The starting design is an antibody Fv that sits against a largely helical face of a bacterial GIY-YIG domain-containing protein.

Target: MFCRDLFVKTYYVYILASKPNGTLYIGVTSDLIRRVYEHKTGAVPGFTKQYGVHRLVYYEMTSDVHTAIEREKQLKKWNRAWKIDLIERTNLDWRDLSDDLSGSPLSRG

Starting design: VH: QVQLQESGPGLVKPSQTLSLTCSFSGFSLTTSDQGVGWIRQPSGKGLEWLAHIEFDGDTDYNPSLKSRLTISKDTSKNQVSLKITSVTAADTAVYFCARLGIKRPTFDSWGQGTLVTVSS VL: DIQMTQSTSSLSASVGDRVTITCRASQSISGNLNWYQQKPGKAVKLLIYWANKLQSGVPSRFSGSGSGTDYTLTISSLQQEDFATYFCQQEYPFAFTFGQGTKLEIK

Here is the predicted structure of the unmutated complex.
């Protein structure tokens, strides 16, 4: 929304993994860097803390919150094989992409 | 070889329920990875997705038509069925079934289609 | 819903021509786009998935490109069997939607 003087809101749909080809978690957030940090430090109760699911293996962005929510629901319903194919489309080695977020202007944790 | 074949009534009167069956071979909905969907094409027009059903029974419907659609499967017969209630002339189309593929949710194998005409 | 627009409904070409068919989405679909070929009396055939990946068994003269909202299908050297209608389709989170189709005819 470059023509507005307020701000551009970005929403992230992301996938965490415990390890390459490991347990997967799908999430949505408006602040990916903070959310990933919270998952890694155990500050988020629930599944990812219980099963050690902390590696950021995939994310995508949209400026439309409704689209982000529906995408999260869609991905949560997907077969595991489809989720793996999506991850490997851009991240064949299942690298922790949170390391790349440090190259972002806003990557302060 | 993956094959899909549609069957339907050919002619349906307005206000009735249209029932379609997709019979397929070369794959099964007993294990993970796959689904079957329905797409239709009115004469001289584009394609419209209707619904699909996954191996685990999950369904998804075109929101504009959801109140009139029911998709179901009979895994033992390798069949998927679609019902459309309260049909009108706007439901006249060629109806296709297609497989949602193993690796991705893309319609990678299609039947040849069956024409359904809604006429009084 | 995400609308898919193929601005050209019909295109005339000759065997051997390089042909480009375009497709525009009403919002970014992040490369979640497929191309299909439809011929009368035959099953619809998947050509391209994820905007630029060639489906197994599809001739290499077919290619796809694009990102965001703008996508293209290219046939590098048109063959007699390529005269058909071509549809784009998005598989992003809302209802799957198709473009209106582009009919490729013999000049």
């Amino acid at each position: 929304m470059f023509c507005r003087d307020l701000f551009v809101k970005t929403y992230y749909v992301y996938i965490l993994a415990s390890k390459p080809n490991g347990t997967l978690y799908i999430g949505v957030t408006s602040d990916l860097i903070r959310r990933v940090y919270e998952h890694k430090t155990g500050a988020v109760p629930g599944f990812t803390k219980q099963y050690g699911v902390h590696r950021l293996v995939y994310y995508e962005m949209t400026s439309d919150v409704h689209t982000a929510i529906e995408r999260e629901k869609q991905l949560k319903k997907w077969n595991r094989a489809w989720k793996i194919d999506l991850i490997e489309r851009t991240n064949l080695d299942w690298r922790d992409l949170s390391d790349d977020l440090s190259g972002s202007p806003l990557s302060r944790g | 070889q993956v094959q899909l074949q549609e069957s339907g009534p050919g002619l349906v009167k307005p206000s009735q329920t249209l029932s379609l069956t997709c019979s397929f071979s070369g794959f099964s909905l007993t294990t993970s990875d796959q689904g079957v969907g329905w797409i239709r094409q009115p004469s001289g027009k584009g394609l419209e997705w209707l619904a699909h059903i996954e191996f685990d029974g999950d369904t998804d419907y075109n929101p504009s038509l959801k109140s009139r659609l029911t998709i179901s499967k009979d895994t033992s017969k390798n069949q998927v069925s679609l019902k459309i209630t309260s049909v009108t002339a706007a439901d006249t189309a060629v109806y296709f079934c297609a497989r949602l593929g193993i690796k991705r949710p893309t319609f990678d194998s299609w039947g040849q289609g069956t024409l359904v005409t809604v006429s009084s | 819903d995400i609308q898919m627009t193929q601005s050209t409904s019909s295109l005339s070409a000759s065997v051997g021509d390089r042909v480009t068919i375009t497709c525009r989405a009403s919002q970014s679909i992040s490369g979640n786009l497929n191309w299909y070929q439809q011929k009368p009396g035959k099953a619809v055939k998947l050509l391209i998935y994820w905007a630029n990946k060639l489906q197994s068994g599809v001739p290499s003269r077919f290619s796809g490109s694009g990102s965001g909202t703008d996508y293209t299908l290219t046939i590098s050297s048109l063959q007699q069997e390529d005269f058909a209608t071509y549809f784009c389709q998005q598989e992003y989170p809302f209802a799957f939607t198709f473009g209106q189709g582009t009919k490729l005819e013999i000049k």

Binder residues carry HC (heavy chain) or LC (light chain), numbered sequentially along each chain; unprefixed residues belong to the target. The HC loops gather around Trp82, and HC Arg104 forms a salt bridge with Asp85. CDR-L3 lies along the helix bearing Thr67, Glu70, Arg71 and Gln74, while LC Trp50 rests against Asp85 and Arg89. All structures and binding outcomes here come from computation, not measurement.

## Step 1: Two prolines

Problem: What follows from changing HC proline 105 to arginine and LC proline 93 to serine?

Solution: Computed binding goes down sharply, so the start remains the current lead. HC Pro105 lay against Trp78 and Trp82, and LC Pro93 against Glu70 and Arg71. The variant cannot be placed reliably, leaving the cause open.

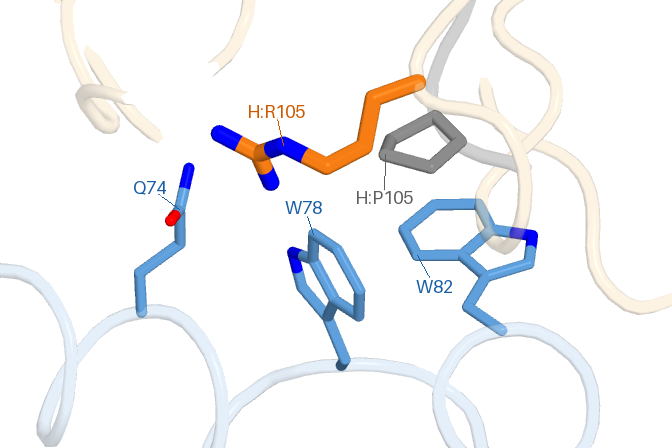
HC proline 105 to arginine, overlaid on the earlier pose, with the old side chain gray, the new orange, and target Gln74, Trp78 and Trp82 blue. Dashes in these pictures mark polar contacts in a single prediction; some don't hold up in repeat predictions, and the text doesn't count them.

## Step 2: Within CDR-H3

Problem: How does HC isoleucine 102 to proline fare?

Solution: It ranks far better and becomes the current lead. Both residues make a backbone hydrogen bond with Trp82, so contacts don't explain the gain. Proline may stiffen the loop in a suitable shape.

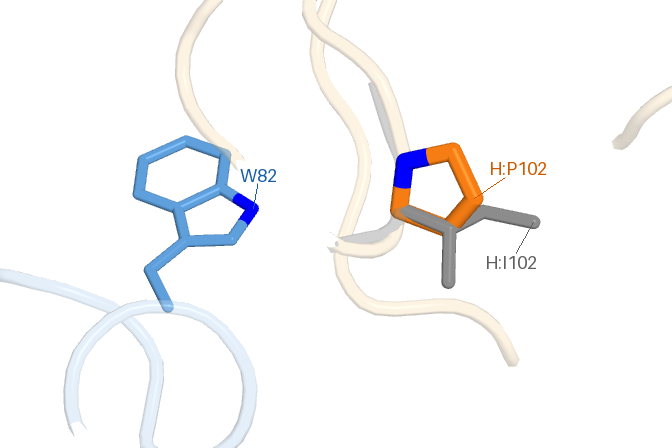
HC isoleucine 102 to proline, beside target Trp82.

## Step 3: Moving a charge

Problem: What about HC aspartate 33 to leucine with LC proline 93 to glutamate?

Solution: The pair underperforms badly in silico and is dropped. HC Asp33 touched Asn79 and Ala81, and LC Pro93 touched Glu70 and Arg71. An acid near Glu70 might be repelled, but no dependable pose emerges to check.

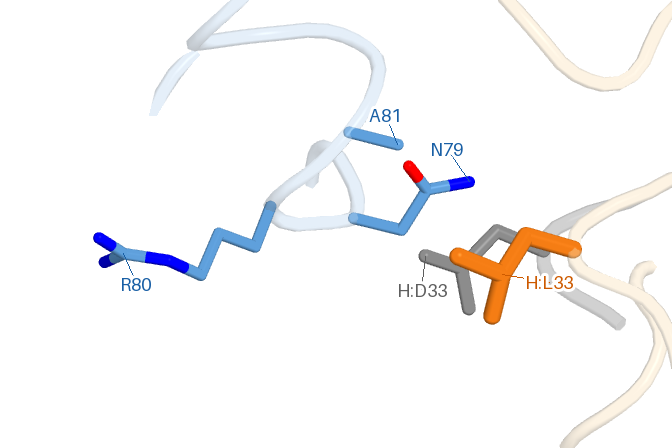
HC aspartate 33 to leucine, with target Asn79, Arg80 and Ala81.

## Step 4: An acid in CDR-L3

Problem: What does LC glutamate 91 to isoleucine do?

Solution: Computed binding goes up, and the edit stays. Glutamate only grazed Arg71 and Gln74; isoleucine makes a backbone hydrogen bond with Gln74. Elsewhere, hydrogen bonds to Asn79, Arg71 and Arg89 appear, while one to Trp82 goes. Removing a poorly paired charge may let the loops settle.

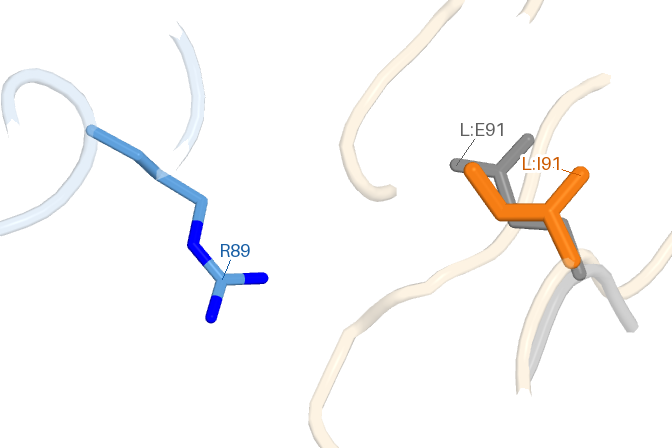
LC glutamate 91 to isoleucine, shown with target Arg89.

## Step 5: Two LC loops

Problem: How do LC asparagine 32 to proline and LC tryptophan 50 to glutamine rank together?

Solution: Far worse, and neither is kept. LC Asn32 hydrogen-bonded to Arg71, while LC Trp50 bonded to Asp85 and covered Trp78, Leu86 and Arg89. Losing an amide and a broad ring could both matter, though the new pose is uncertain.

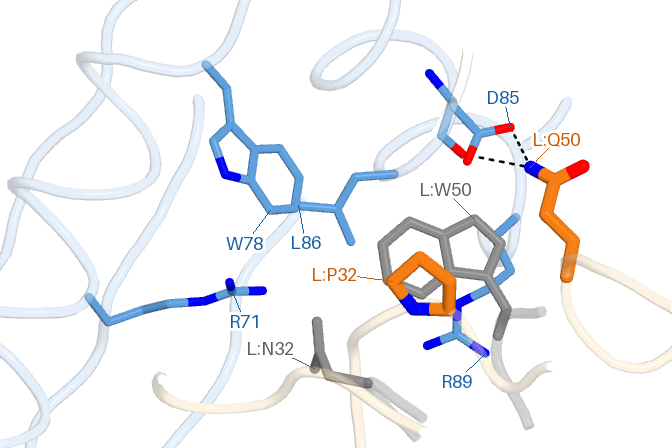
LC tryptophan 50 to glutamine and LC asparagine 32 to proline, with target Arg71, Trp78, Asp85, Leu86 and Arg89.

## Step 6: Serine alone

Problem: What does LC proline 93 to serine do by itself?

Solution: It is predicted to be tolerated, and the current lead stands. Serine gives up packing against Glu70 and Arg71, but new contacts, including an HC Asp60 salt bridge to Lys77, may compensate. This casts suspicion on HC Arg105 in step 1, albeit in a different background.

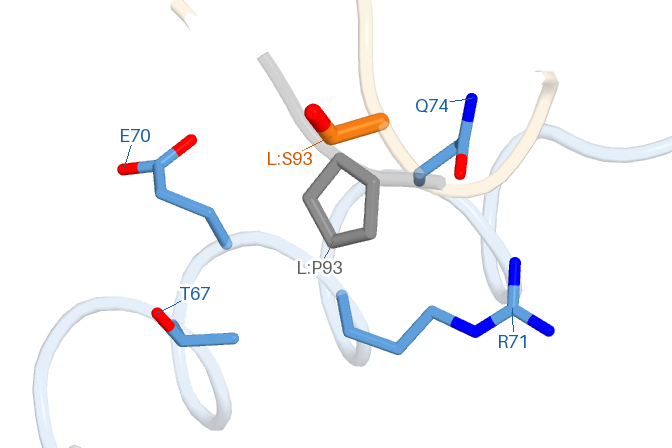
LC proline 93 to serine, with target Thr67, Glu70, Arg71 and Gln74.

## Step 7: Trading polarity

Problem: What comes of LC serine 30 to isoleucine plus LC phenylalanine 94 to serine?

Solution: The pair outperforms the current lead in silico, and both carry forward. LC Ile30 keeps a backbone bond to Arg89 and adds packing against Glu60. LC Ser94 replaces ring contacts at Thr67 and Glu70 with hydrogen bonds to Glu70 and Gln74, plausibly suiting this polar patch. Either edit could be responsible.

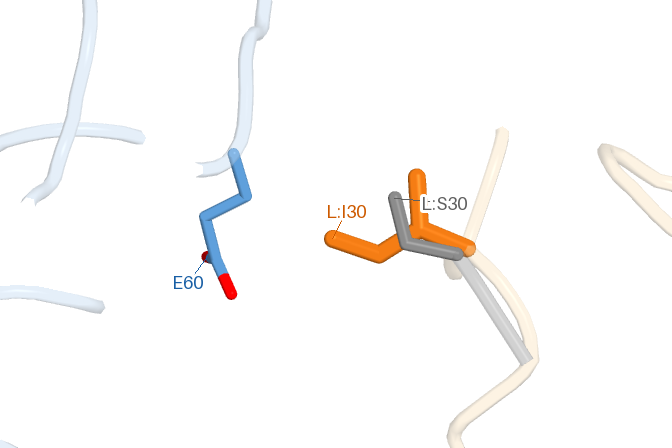
LC serine 30 to isoleucine, beside target Glu60.

## Step 8: A longer acid

Problem: Does HC aspartate 58 to glutamate, in CDR-H2, alter the ranking?

Solution: Hardly, and it is not adopted. The salt bridge to Lys77 fades to a glancing contact, suggesting that it contributes little.

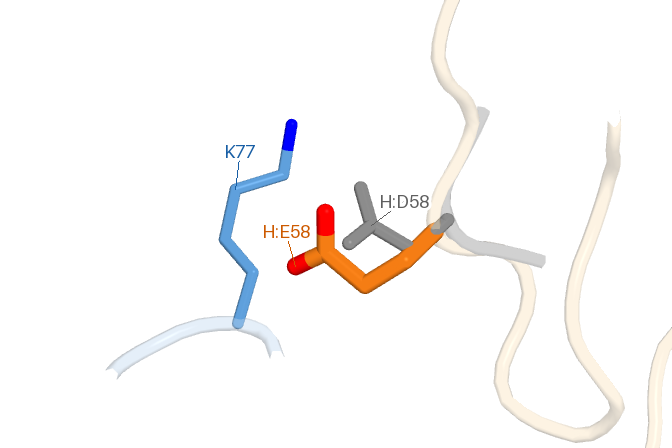
HC aspartate 58 to glutamate, beside target Lys77.

## Step 9: Both third loops

Problem: How about HC proline 105 to isoleucine with LC phenylalanine 96 to serine?

Solution: This is predicted to be very damaging and is discarded. HC Pro105 nestled against Trp78 and Trp82, whereas LC Phe96 only brushed Gln74. Either might support loop shape, but there is no trustworthy pose to inspect.

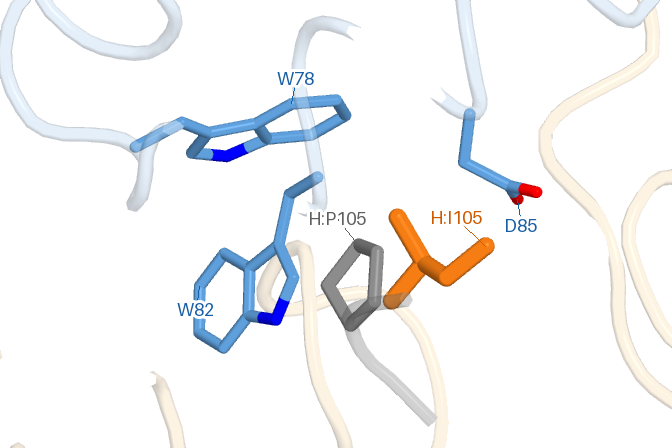
HC proline 105 to isoleucine, overlaid on the earlier pose with target Trp78, Trp82 and Asp85.

## Step 10: Two HC charges

Problem: What happens with HC aspartate 33 to glutamine and HC arginine 104 to isoleucine?

Solution: Computed binding goes down steeply, so both are dropped. HC Gln33 still reaches Asn79 and Ala81 but loses the backbone bond to Trp82. HC Ile104 gains one there, yet cannot form the salt bridge to Asp85, a plausible cost.

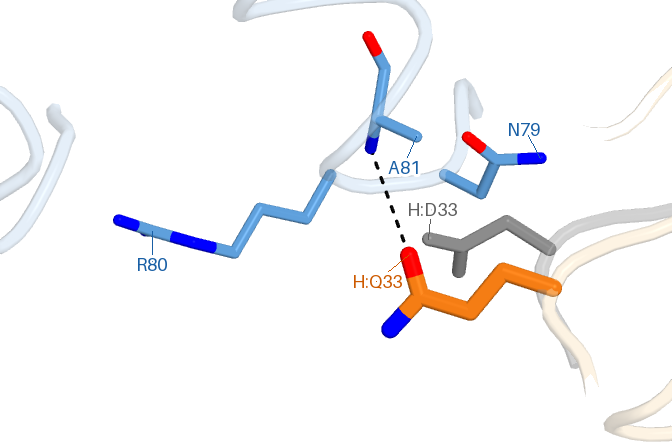
HC aspartate 33 to glutamine, with target Asn79, Arg80 and Ala81.

## Step 11: Reversing a charge

Problem: Where does HC aspartate 33 to arginine, with HC aspartate 58 to glutamate, land?

Solution: About level with the current lead, which stays. HC Arg33 merely skims Asn79, and HC Glu58 skims Lys77, while CDR-H3 rearranges its backbone bonds to Trp82. HC Asp33 thus looks replaceable, which points tentatively to the loss of HC Arg104 in step 10.

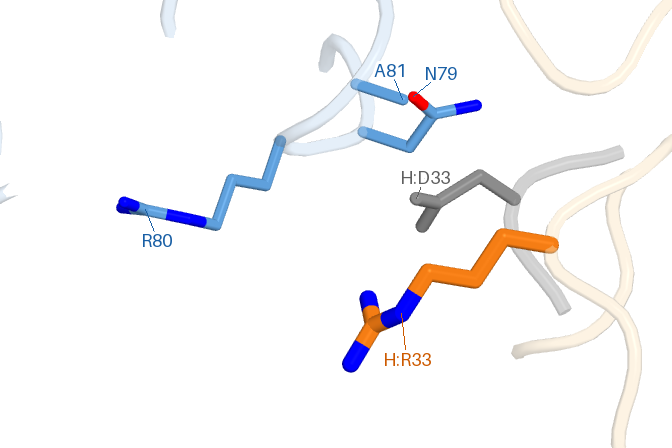
HC aspartate 33 to arginine, with target Asn79, Arg80 and Ala81.

## Step 12: Hydroxyls in CDR-L3

Problem: How do LC isoleucine 91 to serine and LC proline 93 to threonine fare?

Solution: They rank far worse and are set aside. LC Ser91 loses the Trp78 packing and Gln74 bond; LC Thr93 trades packing along the helix for a backbone bond to Gln74. Since LC Pro93 was replaceable earlier, losing isoleucine's bulk seems the likelier cause, though neither edit is isolated.

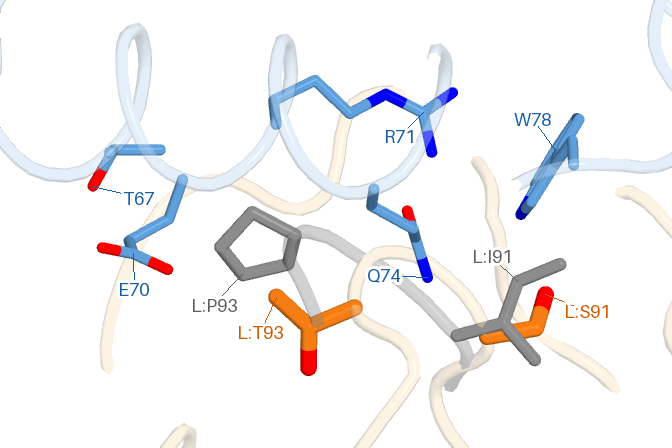
LC proline 93 to threonine and LC isoleucine 91 to serine, with target Thr67, Glu70, Arg71, Gln74 and Trp78.

## Step 13: An isomer in CDR-L1

Problem: What is the effect of LC isoleucine 30 to leucine?

Solution: Computed binding holds steady, and isoleucine stays. Leucine preserves both the Glu60 packing and the backbone bond to Arg89, so the exact branching seems unimportant.

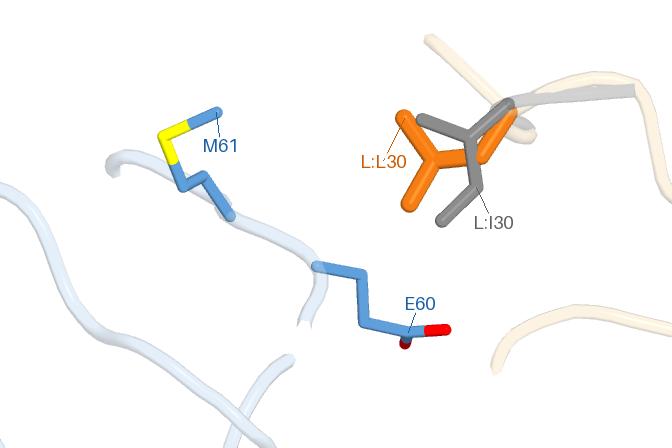
LC isoleucine 30 to leucine, with target Glu60 and Met61.

## Step 14: Moving an aromatic

Problem: What about HC lysine 103 to phenylalanine with LC tryptophan 50 to glutamine?

Solution: The pair underperforms in silico and is not kept. HC position 103 scarcely meets the target either way. LC Gln50 retains the Asp85 hydrogen bond and Arg89 contact but leaves Trp78 and Leu86, and nearby LC contacts vanish. Tryptophan's broad surface probably matters.

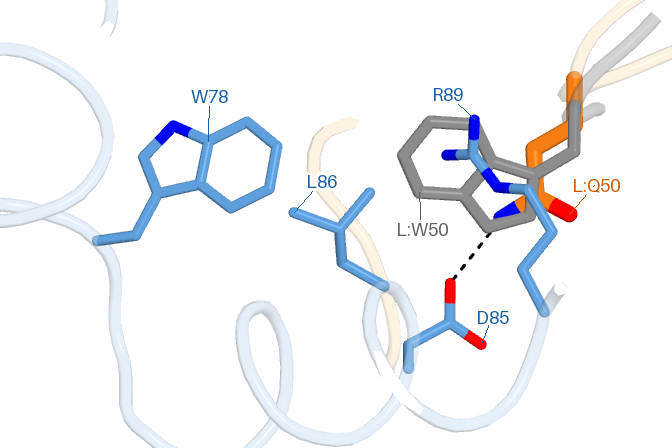
LC tryptophan 50 to glutamine, with target Trp78, Asp85, Leu86 and Arg89.

## Step 15: A different ring

Problem: How does HC proline 105 to tyrosine rank?

Solution: Far worse, so proline stays. Tyrosine presses against Gln74 and Trp78 and hydrogen-bonds to both, but gives up proline's contact with Trp82. The new bonds apparently cannot replace a compact, rigid fit against both tryptophans.

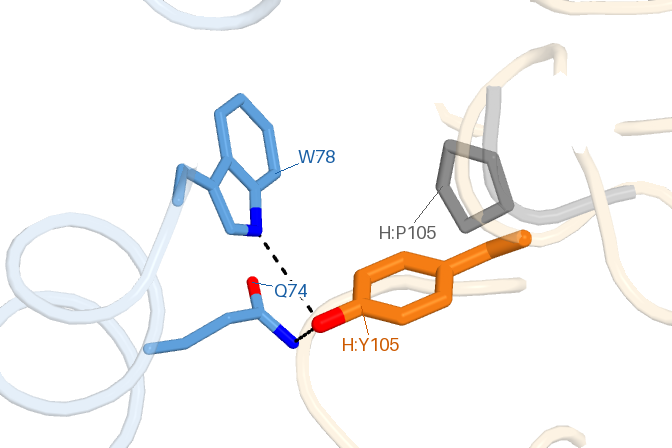
HC proline 105 to tyrosine near target Gln74 and Trp78, with the old binder overlaid on the new pose.

## Step 16: An acid in CDR-H3

Problem: What does HC leucine 100 to aspartate do?

Solution: It is predicted to be highly damaging and is dropped. Leucine leaned on Trp82; aspartate finds no lasting contact, and the binder shifts. A short, charged side chain is probably a poor partner for that aromatic surface.

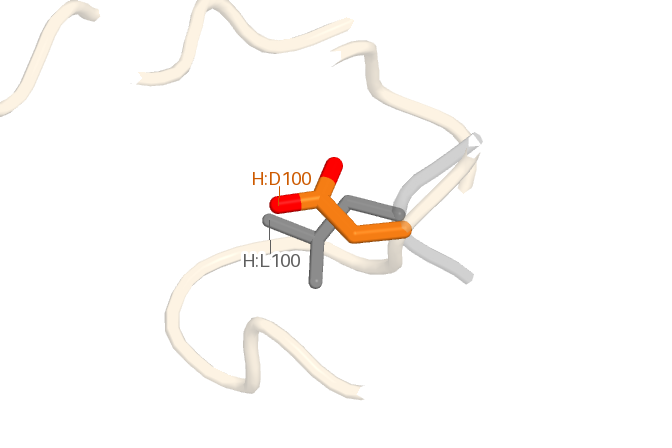
HC leucine 100 to aspartate, with the old binder overlaid on the new pose and no target residue near enough to draw.

## What the target wants

The best design comes from step 7 and ranks far better than the start, with a confidently predicted interface. It carries HC isoleucine 102 to proline, LC glutamate 91 to isoleucine, LC serine 30 to isoleucine and LC phenylalanine 94 to serine.

Final design: VH: QVQLQESGPGLVKPSQTLSLTCSFSGFSLTTSDQGVGWIRQPSGKGLEWLAHIEFDGDTDYNPSLKSRLTISKDTSKNQVSLKITSVTAADTAVYFCARLGPKRPTFDSWGQGTLVTVSS VL: DIQMTQSTSSLSASVGDRVTITCRASQSIIGNLNWYQQKPGKAVKLLIYWANKLQSGVPSRFSGSGSGTDYTLTISSLQQEDFATYFCQQIYPSAFTFGQGTKLEIK

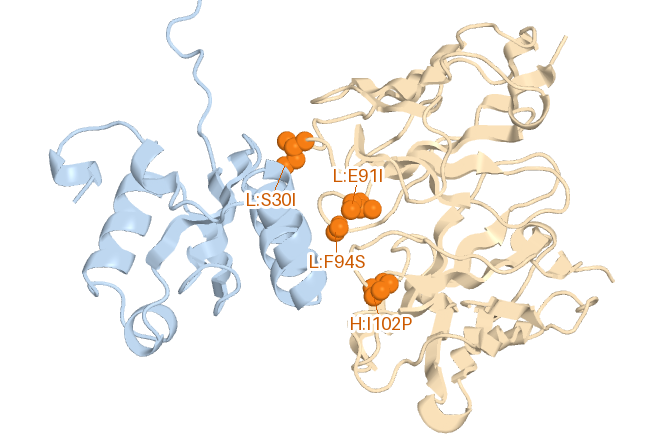
The final complex, with the target pale blue, the binder pale orange and side chains that differ from the start as orange spheres.

The predictions favor nonpolar cover for Trp78 and Trp82: leucine at HC 100, compact proline at HC 105 and isoleucine at LC 91, with proline at HC 102 perhaps bracing the loop. Paired edits suggest, less firmly, a broad aromatic at LC 50, a positive charge at HC 104 facing Asp85, an aliphatic side chain at LC 30 and a small polar one at LC 94.

HC 33, HC 58 and LC 93 each accept at least one alternative. The changes to avoid, by these predictions, are an acid at HC 100 or LC 91 and a larger residue at HC 105, even one that adds hydrogen bonds.